The target was protein SLM4 from Cyberlindnera fabianii.

Target sequence: MVMLVARNFDDLLRQGLTPVPTTSKIVHALTITQPSGTPLSTVTQANDTHSLTKVKMYALVAVRQGISEEVSRLEIEDKDVYCCLVPGTQLGVVAVCEKGYPQGIIIKRMRNLRENLTELKKFEIDEEYGDGY

Starting nanobody binder, numbered sequentially along the chain: QVQLQESGGGLVQAGGSLRLSCAASERLSSILSVGWFRQAPGREREFLAQIKTSNGRTYYAESVKDRTTISRDNAKNTVYLEMNNLNADDTGIYFCAALVRRSGSSNYFIVYWGQGTQVTVSS

Predicted complex (target, then binder):
Amino acid sequence: MVMLVARNFDDLLRQGLTPVPTTSKIVHALTITQPSGTPLSTVTQANDTHSLTKVKMYALVAVRQGISEEVSRLEIEDKDVYCCLVPGTQLGVVAVCEKGYPQGIIIKRMRNLRENLTELKKFEIDEEYGDGY
Amino acid sequence: QVQLQESGGGLVQAGGSLRLSCAASERLSSILSVGWFRQAPGREREFLAQIKTSNGRTYYAESVKDRTTISRDNAKNTVYLEMNNLNADDTGIYFCAALVRRSGSSNYFIVYWGQGTQVTVSS
Repeated sequence: MVMLVARNFDDLLRQGLTPVPTTSKIVHALTITQPSGTPLSTVTQANDTHSLTKVKMYALVAVRQGISEEVSRLEIEDKDVYCCLVPGTQLGVVAVCEKGYPQGIIIKRMRNLRENLTELKKFEIDEEYGDGY
Repeated sequence: QVQLQESGGGLVQAGGSLRLSCAASERLSSILSVGWFRQAPGREREFLAQIKTSNGRTYYAESVKDRTTISRDNAKNTVYLEMNNLNADDTGIYFCAALVRRSGSSNYFIVYWGQGTQVTVSS
């Protein structure tokens, strides 16, 4: 289950990285976090490996401000960071966006992610999967 | 707008202690939280400690929690970082950051950073 859950998160998160025709600005990264801000799953744009450490820092800052089910926006350095709580869980969702990324688009994507994650978690009570024991 | 000024850096002997100050241009009651971060040469900035200004609750990075204390003095609009038992890995630039709610919004925040203060730990 942990491996399967992680794979499901990655596929779902990558949908939020999909380019949008109305802008050339991008979502740099999406991550799911524990309550501490520690990432459980992170996806980034291709060829952006050095930004992974910054994504972890931005996620930590965002989660530590106190997340709620409502999507919050944080300006951190040259990024717009969005975060929210997945209802009925202790999981946070964090999006790190290029400054000026369309707010309406990312908020809608965050809400869709939140809803999908809520449904996925609701049906995954415990792991029964073939990991390397 | 919040301006932050760190002070208290410098050369410290290994095994010694540091006490850094972060002076804010605003009352701490108008700031949601203040955090301390550090950046070693060639590395990304890392979280050390945070204090929530509304209730004084503190949070620490696991790697330093046993030897680190964050505290505040509301009368001086200042947040402090104390760290004991320093070693060479603690060398770097130490930054404070203030999390502030943007005026007129319930869900829009801004992080302000200080300029940083250098800490060098000699062996």

All structures and binding outcomes described here were predicted computationally, and none was measured.

The first candidate carried L99I in the binder's CDR3, which seemed to help predicted binding. Isoleucine packed against Q65 on a target helix, as leucine had. The differences lay nearby: binder V111 gained contact with target L74, binder W113 moved from target M57 to I76, and binder E44 lost target T53. The β-branched side chain may have seated CDR3 better against the target strand containing L74 and I76. This candidate became the working design.

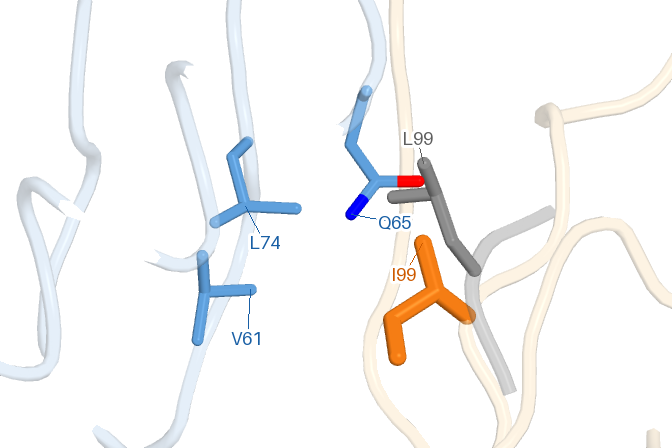
Binder substitution L99I beside target V61, Q65 and L74, with the old side chain in gray, the new one in orange and target residues in blue. In every panel, a dashed line is a polar contact in that particular model; the discussion ignores those that don't recur across predictions.

Combining L32S in CDR1 with F109T in CDR3 gave a much worse predicted binder, for which no reliable pose was obtained. In the working design, L32 only grazed target Q65, whereas F109 packed against target Q65 and L74 and formed backbone hydrogen bonds with target R73 and E75. Loss of the aromatic ring was the likelier cause, although the two substitutions were not separated. Neither was kept.

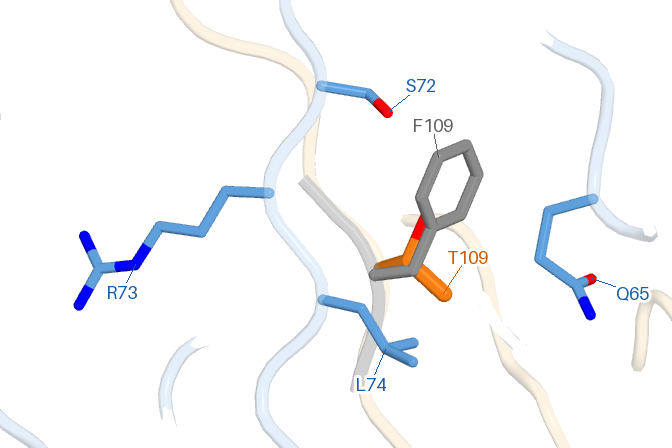
F109T near target Q65, S72, R73 and L74, with the variant superposed on the earlier design's pose.

For the candidate with S33N in CDR1 and Y108F in CDR3, predicted affinity declined. Binder residue 33 remained peripheral. F108 still packed against target R73 and E75 but, lacking the tyrosine hydroxyl, no longer hydrogen-bonded to E75. The packing of binder V111 on target L74 and of binder W113 on target I76 was also lost, though other contacts formed. The missing donor may explain the decline, but S33N could have contributed. Both were discarded.

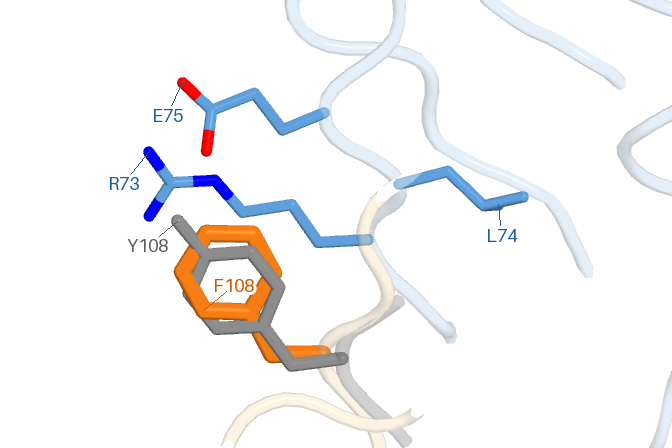
Y108F with target R73, L74 and E75.

Y59E, in CDR2, appeared to hurt predicted binding. Tyrosine had packed against R64 on the target helix, and glutamate kept that contact while adding a salt bridge. Elsewhere, binder N107, V111 and W113 lost packing on target E70, L74 and I76, respectively. The ion pair may not have repaid the cost of stripping water from a carboxylate, or may have shifted the pose. Y59 was retained.

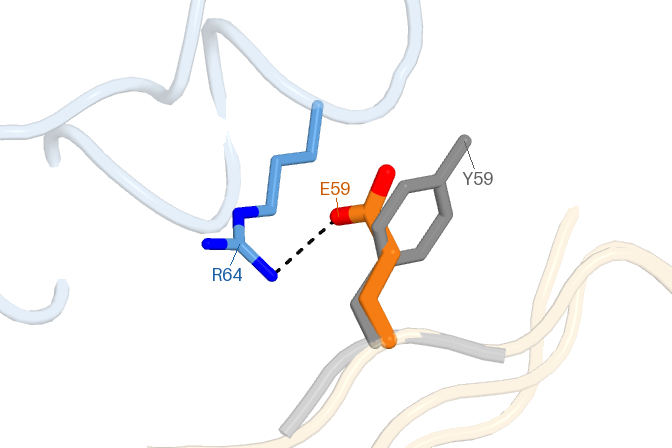
Y59E next to target R64.

L32N together with S106I produced a better predicted binder. In CDR1, asparagine hydrogen-bonded to target Q65, a polar partner that leucine had hardly reached. In CDR3, S106 had made no stable contact, whereas isoleucine packed into a partly hydrophobic patch of target V71, S72, Y82, Q103 and I107. Binder Q50 also gained a hydrogen bond to Q65, while binder N107 lost its contacts with target E70. Either substitution could have supplied the gain, and both entered the working design.

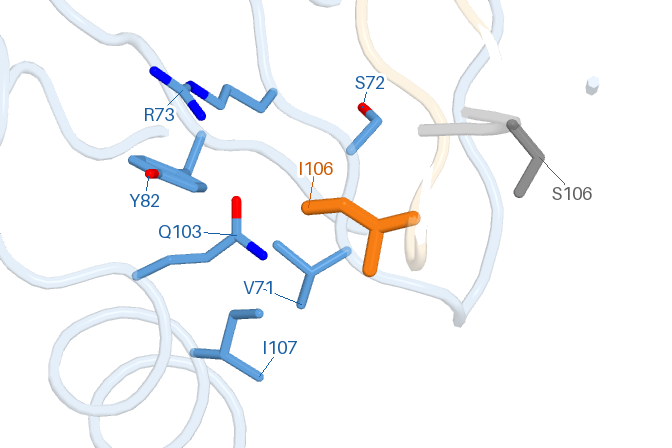
S106I among target V71, S72, R73, Y82, Q103 and I107, with the old binder superposed on the new pose.

With K52F in CDR2, predicted affinity held steady. Lysine had only brushed target R64, Q65 and G66. Phenylalanine packed against R64 and Q65, but the hydrogen bond from binder Q50 to Q65 disappeared, so added packing may have been offset by a lost polar contact. The substitution was not adopted.

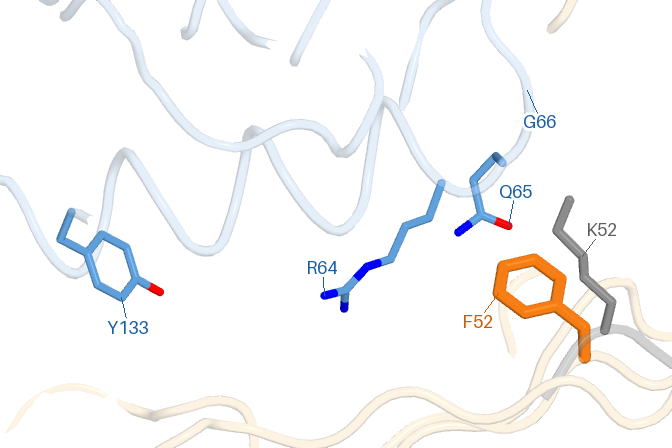
K52F with target R64, Q65, G66 and Y133.

The pairing of Y59G and F109Y seemed to weaken predicted binding. Glycine, having no side chain, gave up most of the contact with target R64, although binder F47 now packed there. Y109 preserved the backbone hydrogen bonds and the contact with target L74 but no longer packed on Q65. Binder Q50, I106 and V111 also lost contacts with target Q65, Y82 and L74, respectively. Either the gap at 59 or the added hydroxyl at 109 could have been responsible, and neither was carried forward.

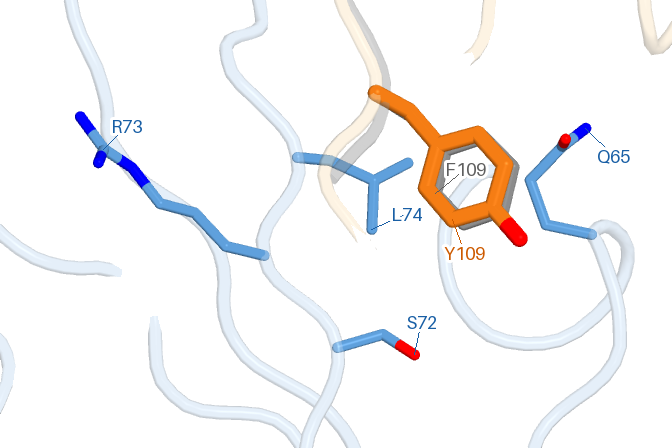
F109Y with target Q65, S72, R73 and L74.

N107S in the binder's CDR3 brought no appreciable change in predicted binding. Serine, like asparagine, packed on target S72 and formed a backbone hydrogen bond with target R73. Because that bond used the main chain, it presumably depended little on the side chain. The working design was unchanged.

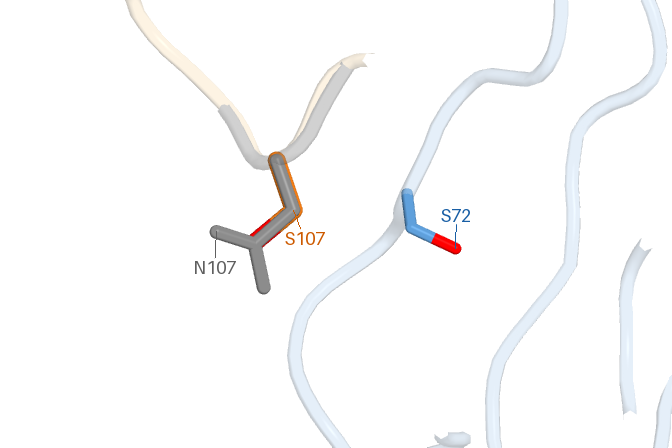
N107S beside target S72.

For the Y59P and F109W candidate, computed affinity fell. Proline made no stable target contact, leaving target R64 without its partner at 59. Tryptophan reproduced the packing and backbone hydrogen bonds of F109, but binder N32 lost its hydrogen bond to target Q65 and binder I106 lost target V71. The larger ring may have displaced its neighbors, or proline may have disturbed CDR2. Both substitutions were dropped.

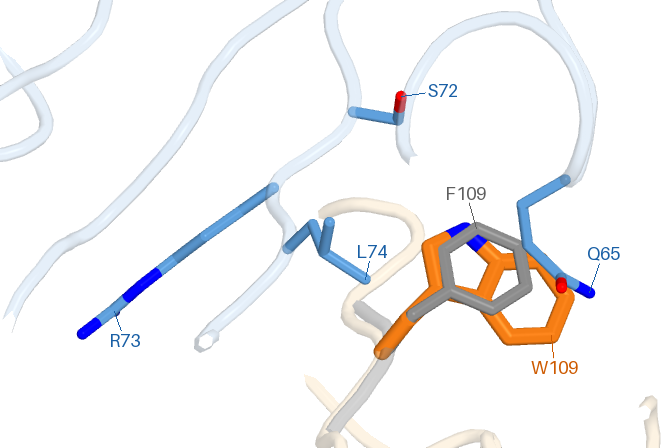
F109W with target Q65, S72, R73 and L74.

N107P with Y108H, at adjacent CDR3 positions, appeared to strengthen predicted binding. Proline kept the contact with target S72 and the backbone hydrogen bond with R73, and added packing on E70 in a target loop. Histidine, like tyrosine, packed on target R73 and E75 and hydrogen-bonded to E75, on which binder I110 now packed as well. Proline may have stiffened the loop in its bound shape while histidine preserved the polar contact, but their shares were not resolved. The pair joined the working design.

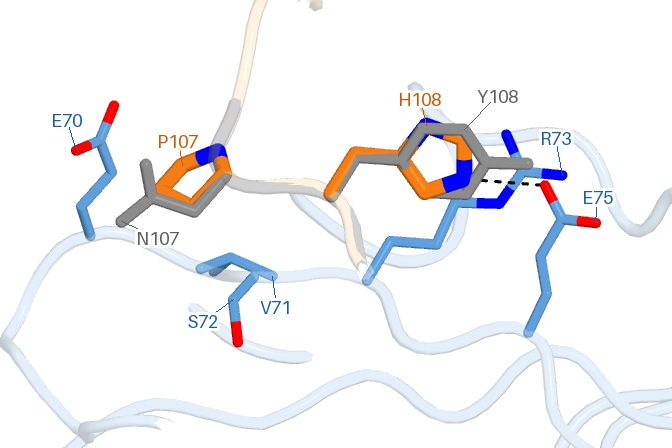
N107P and Y108H along target E70, V71, S72, R73 and E75.

S105H combined with P107K, both in CDR3, yielded neither a better nor a worse predicted binder. S105 had hydrogen-bonded to Q103 on a target helix, whereas histidine found no lasting partner. Lysine kept the contacts with target S72 and R73 but lost the packing on E70 and formed no salt bridge with it. The lost contacts apparently mattered little, which also weakened the case for proline rigidity. Neither substitution was kept.

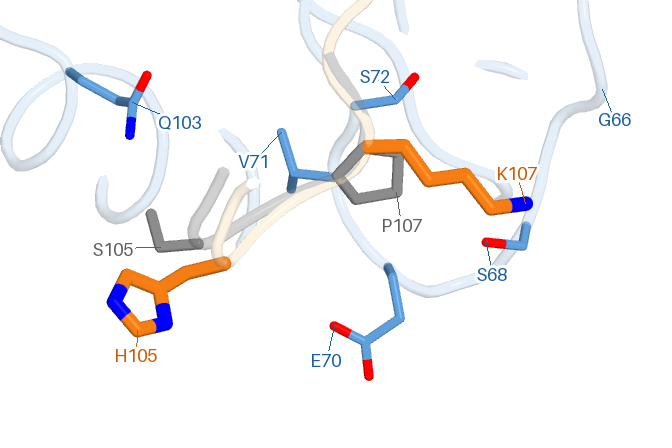
P107K and S105H near target G66, S68, E70, V71, S72 and Q103.

For P107T alone, modelled affinity stayed about level. Threonine retained the packing on target S72 and the backbone hydrogen bond with R73, while contact with E70 lapsed and binder I106 lost target V71. Every residue tried at binder position 107 had kept that backbone bond, which probably accounted for the tolerance. Proline thus looked dispensable, and Y108H may have supplied the earlier gain, though it was never tested alone. P107 stayed.

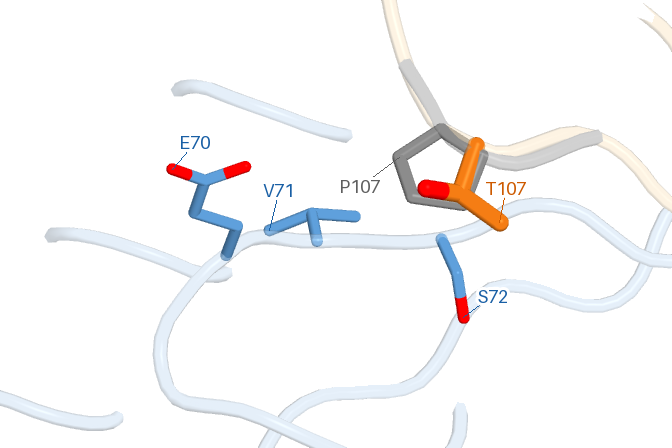
P107T with target E70, V71 and S72.

Y59V seemed not to matter for predicted binding. In the working design, tyrosine now packed on target L60 as well as R64, and valine kept only R64. An aromatic ring was therefore apparently unnecessary. Given the results with glutamate, glycine and proline, an uncharged side chain able to pack on R64 may have sufficed. Tyrosine was left in place.

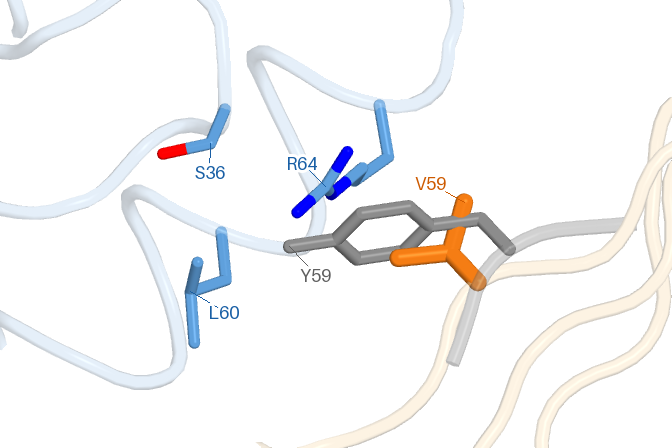
Y59V with target S36, L60 and R64.

I106T gave essentially the same predicted binding. The smaller, more polar threonine lost all of isoleucine's packing on target V71, S72, Y82, Q103 and I107, and only skimmed E70. The contacts did not explain why this cost so little. The result suggested that the patch was optional in this design and that L32N may have mattered more in the earlier pairing with S106I. The substitution was not taken up.

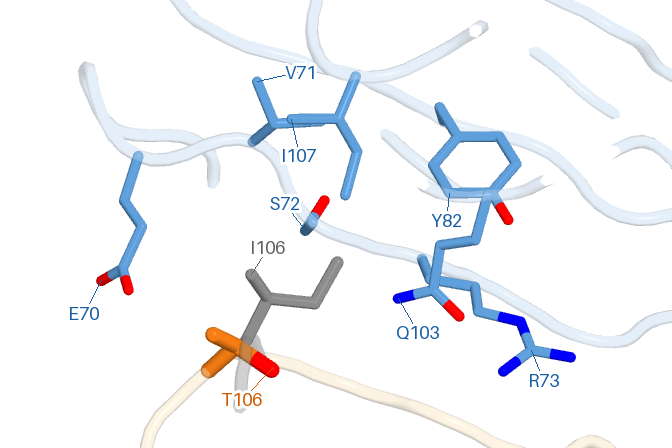
I106T with target E70, V71, S72, R73, Y82, Q103 and I107.

For the candidate carrying I99V and S105A, predicted affinity held steady. Valine, β-branched like isoleucine, still packed on target Q65. Alanine could not form serine's hydrogen bond to target Q103, and binder I106 lost target V71. As with S105H, the bond to Q103 appeared expendable. The working design remained as it was.

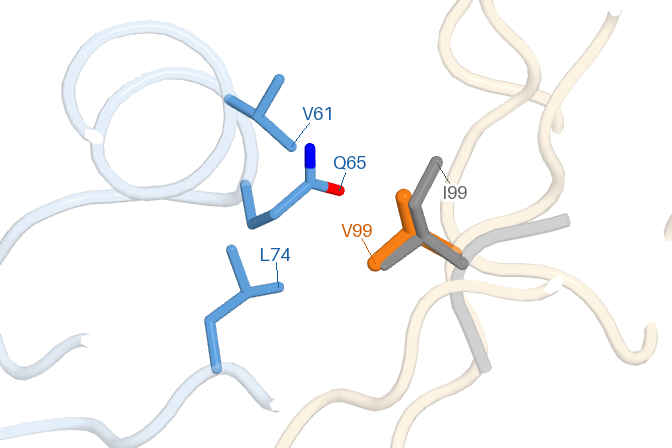
I99V with target V61, Q65 and L74.

I106T combined with V111W seemed to hurt predicted binding severely. Threonine again withdrew from the patch around target Y82. Tryptophan kept valine's packing on target L74 and I76 and its backbone hydrogen bond with E75, and also reached V61 on the helix. Binder W113 gained a hydrogen bond to target E77, but binder Q50 lost its hydrogen bonds to target Q65 and the R64 backbone, and binder E44 lost its packing on target K54. Since I106T alone had been neutral, V111W was the probable cause, its bulk perhaps prying the binder away from the helix. Neither was adopted.

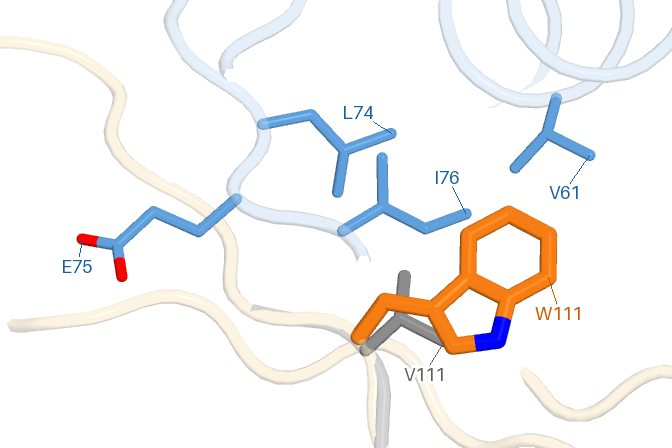
V111W with target V61, L74, E75 and I76.

The best design overall carried L32N, L99I, S106I, N107P and Y108H. It was predicted to bind far better than the starting nanobody, and its interface was modelled with confidence.

Final binder sequence: QVQLQESGGGLVQAGGSLRLSCAASERLSSINSVGWFRQAPGREREFLAQIKTSNGRTYYAESVKDRTTISRDNAKNTVYLEMNNLNADDTGIYFCAAIVRRSGSIPHFIVYWGQGTQVTVSS

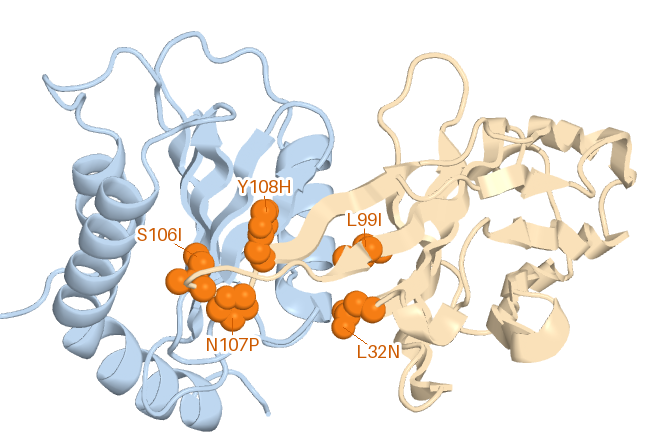
The final complex, with the target in pale blue, the binder in pale orange and side chains that differ from the start as orange spheres.

The predictions favored a binder whose CDR3 paired, through the backbone of residues 107, 109 and 111, with target R73 and E75. Along this stretch, they favored phenylalanine at 109 against target Q65 and L74, a compact hydrophobic residue such as valine at 111 against target L74 and I76, and histidine or tyrosine at 108 to hydrogen-bond with target E75. On the target helix, the best design surrounded Q65 with polar partners (binder N32, S33 and Q50) and a β-branched residue at 99. It also placed an uncharged side chain at 59 against target R64, and framework F37 against target M57 and V61. Binder positions 52 and 105 to 107 tolerated the alternatives tried in the later designs, even where contacts were lost.

The predictions argued against glutamate at binder position 59 and, by inference, a bulky residue at 111. Replacing F109, placing glycine or proline at 59, and removing the donor at 108 all accompanied weaker predicted binding, though only in paired substitutions. An added salt bridge or extra packing brought no predicted benefit when established contacts with the target's helix or strand were lost in exchange.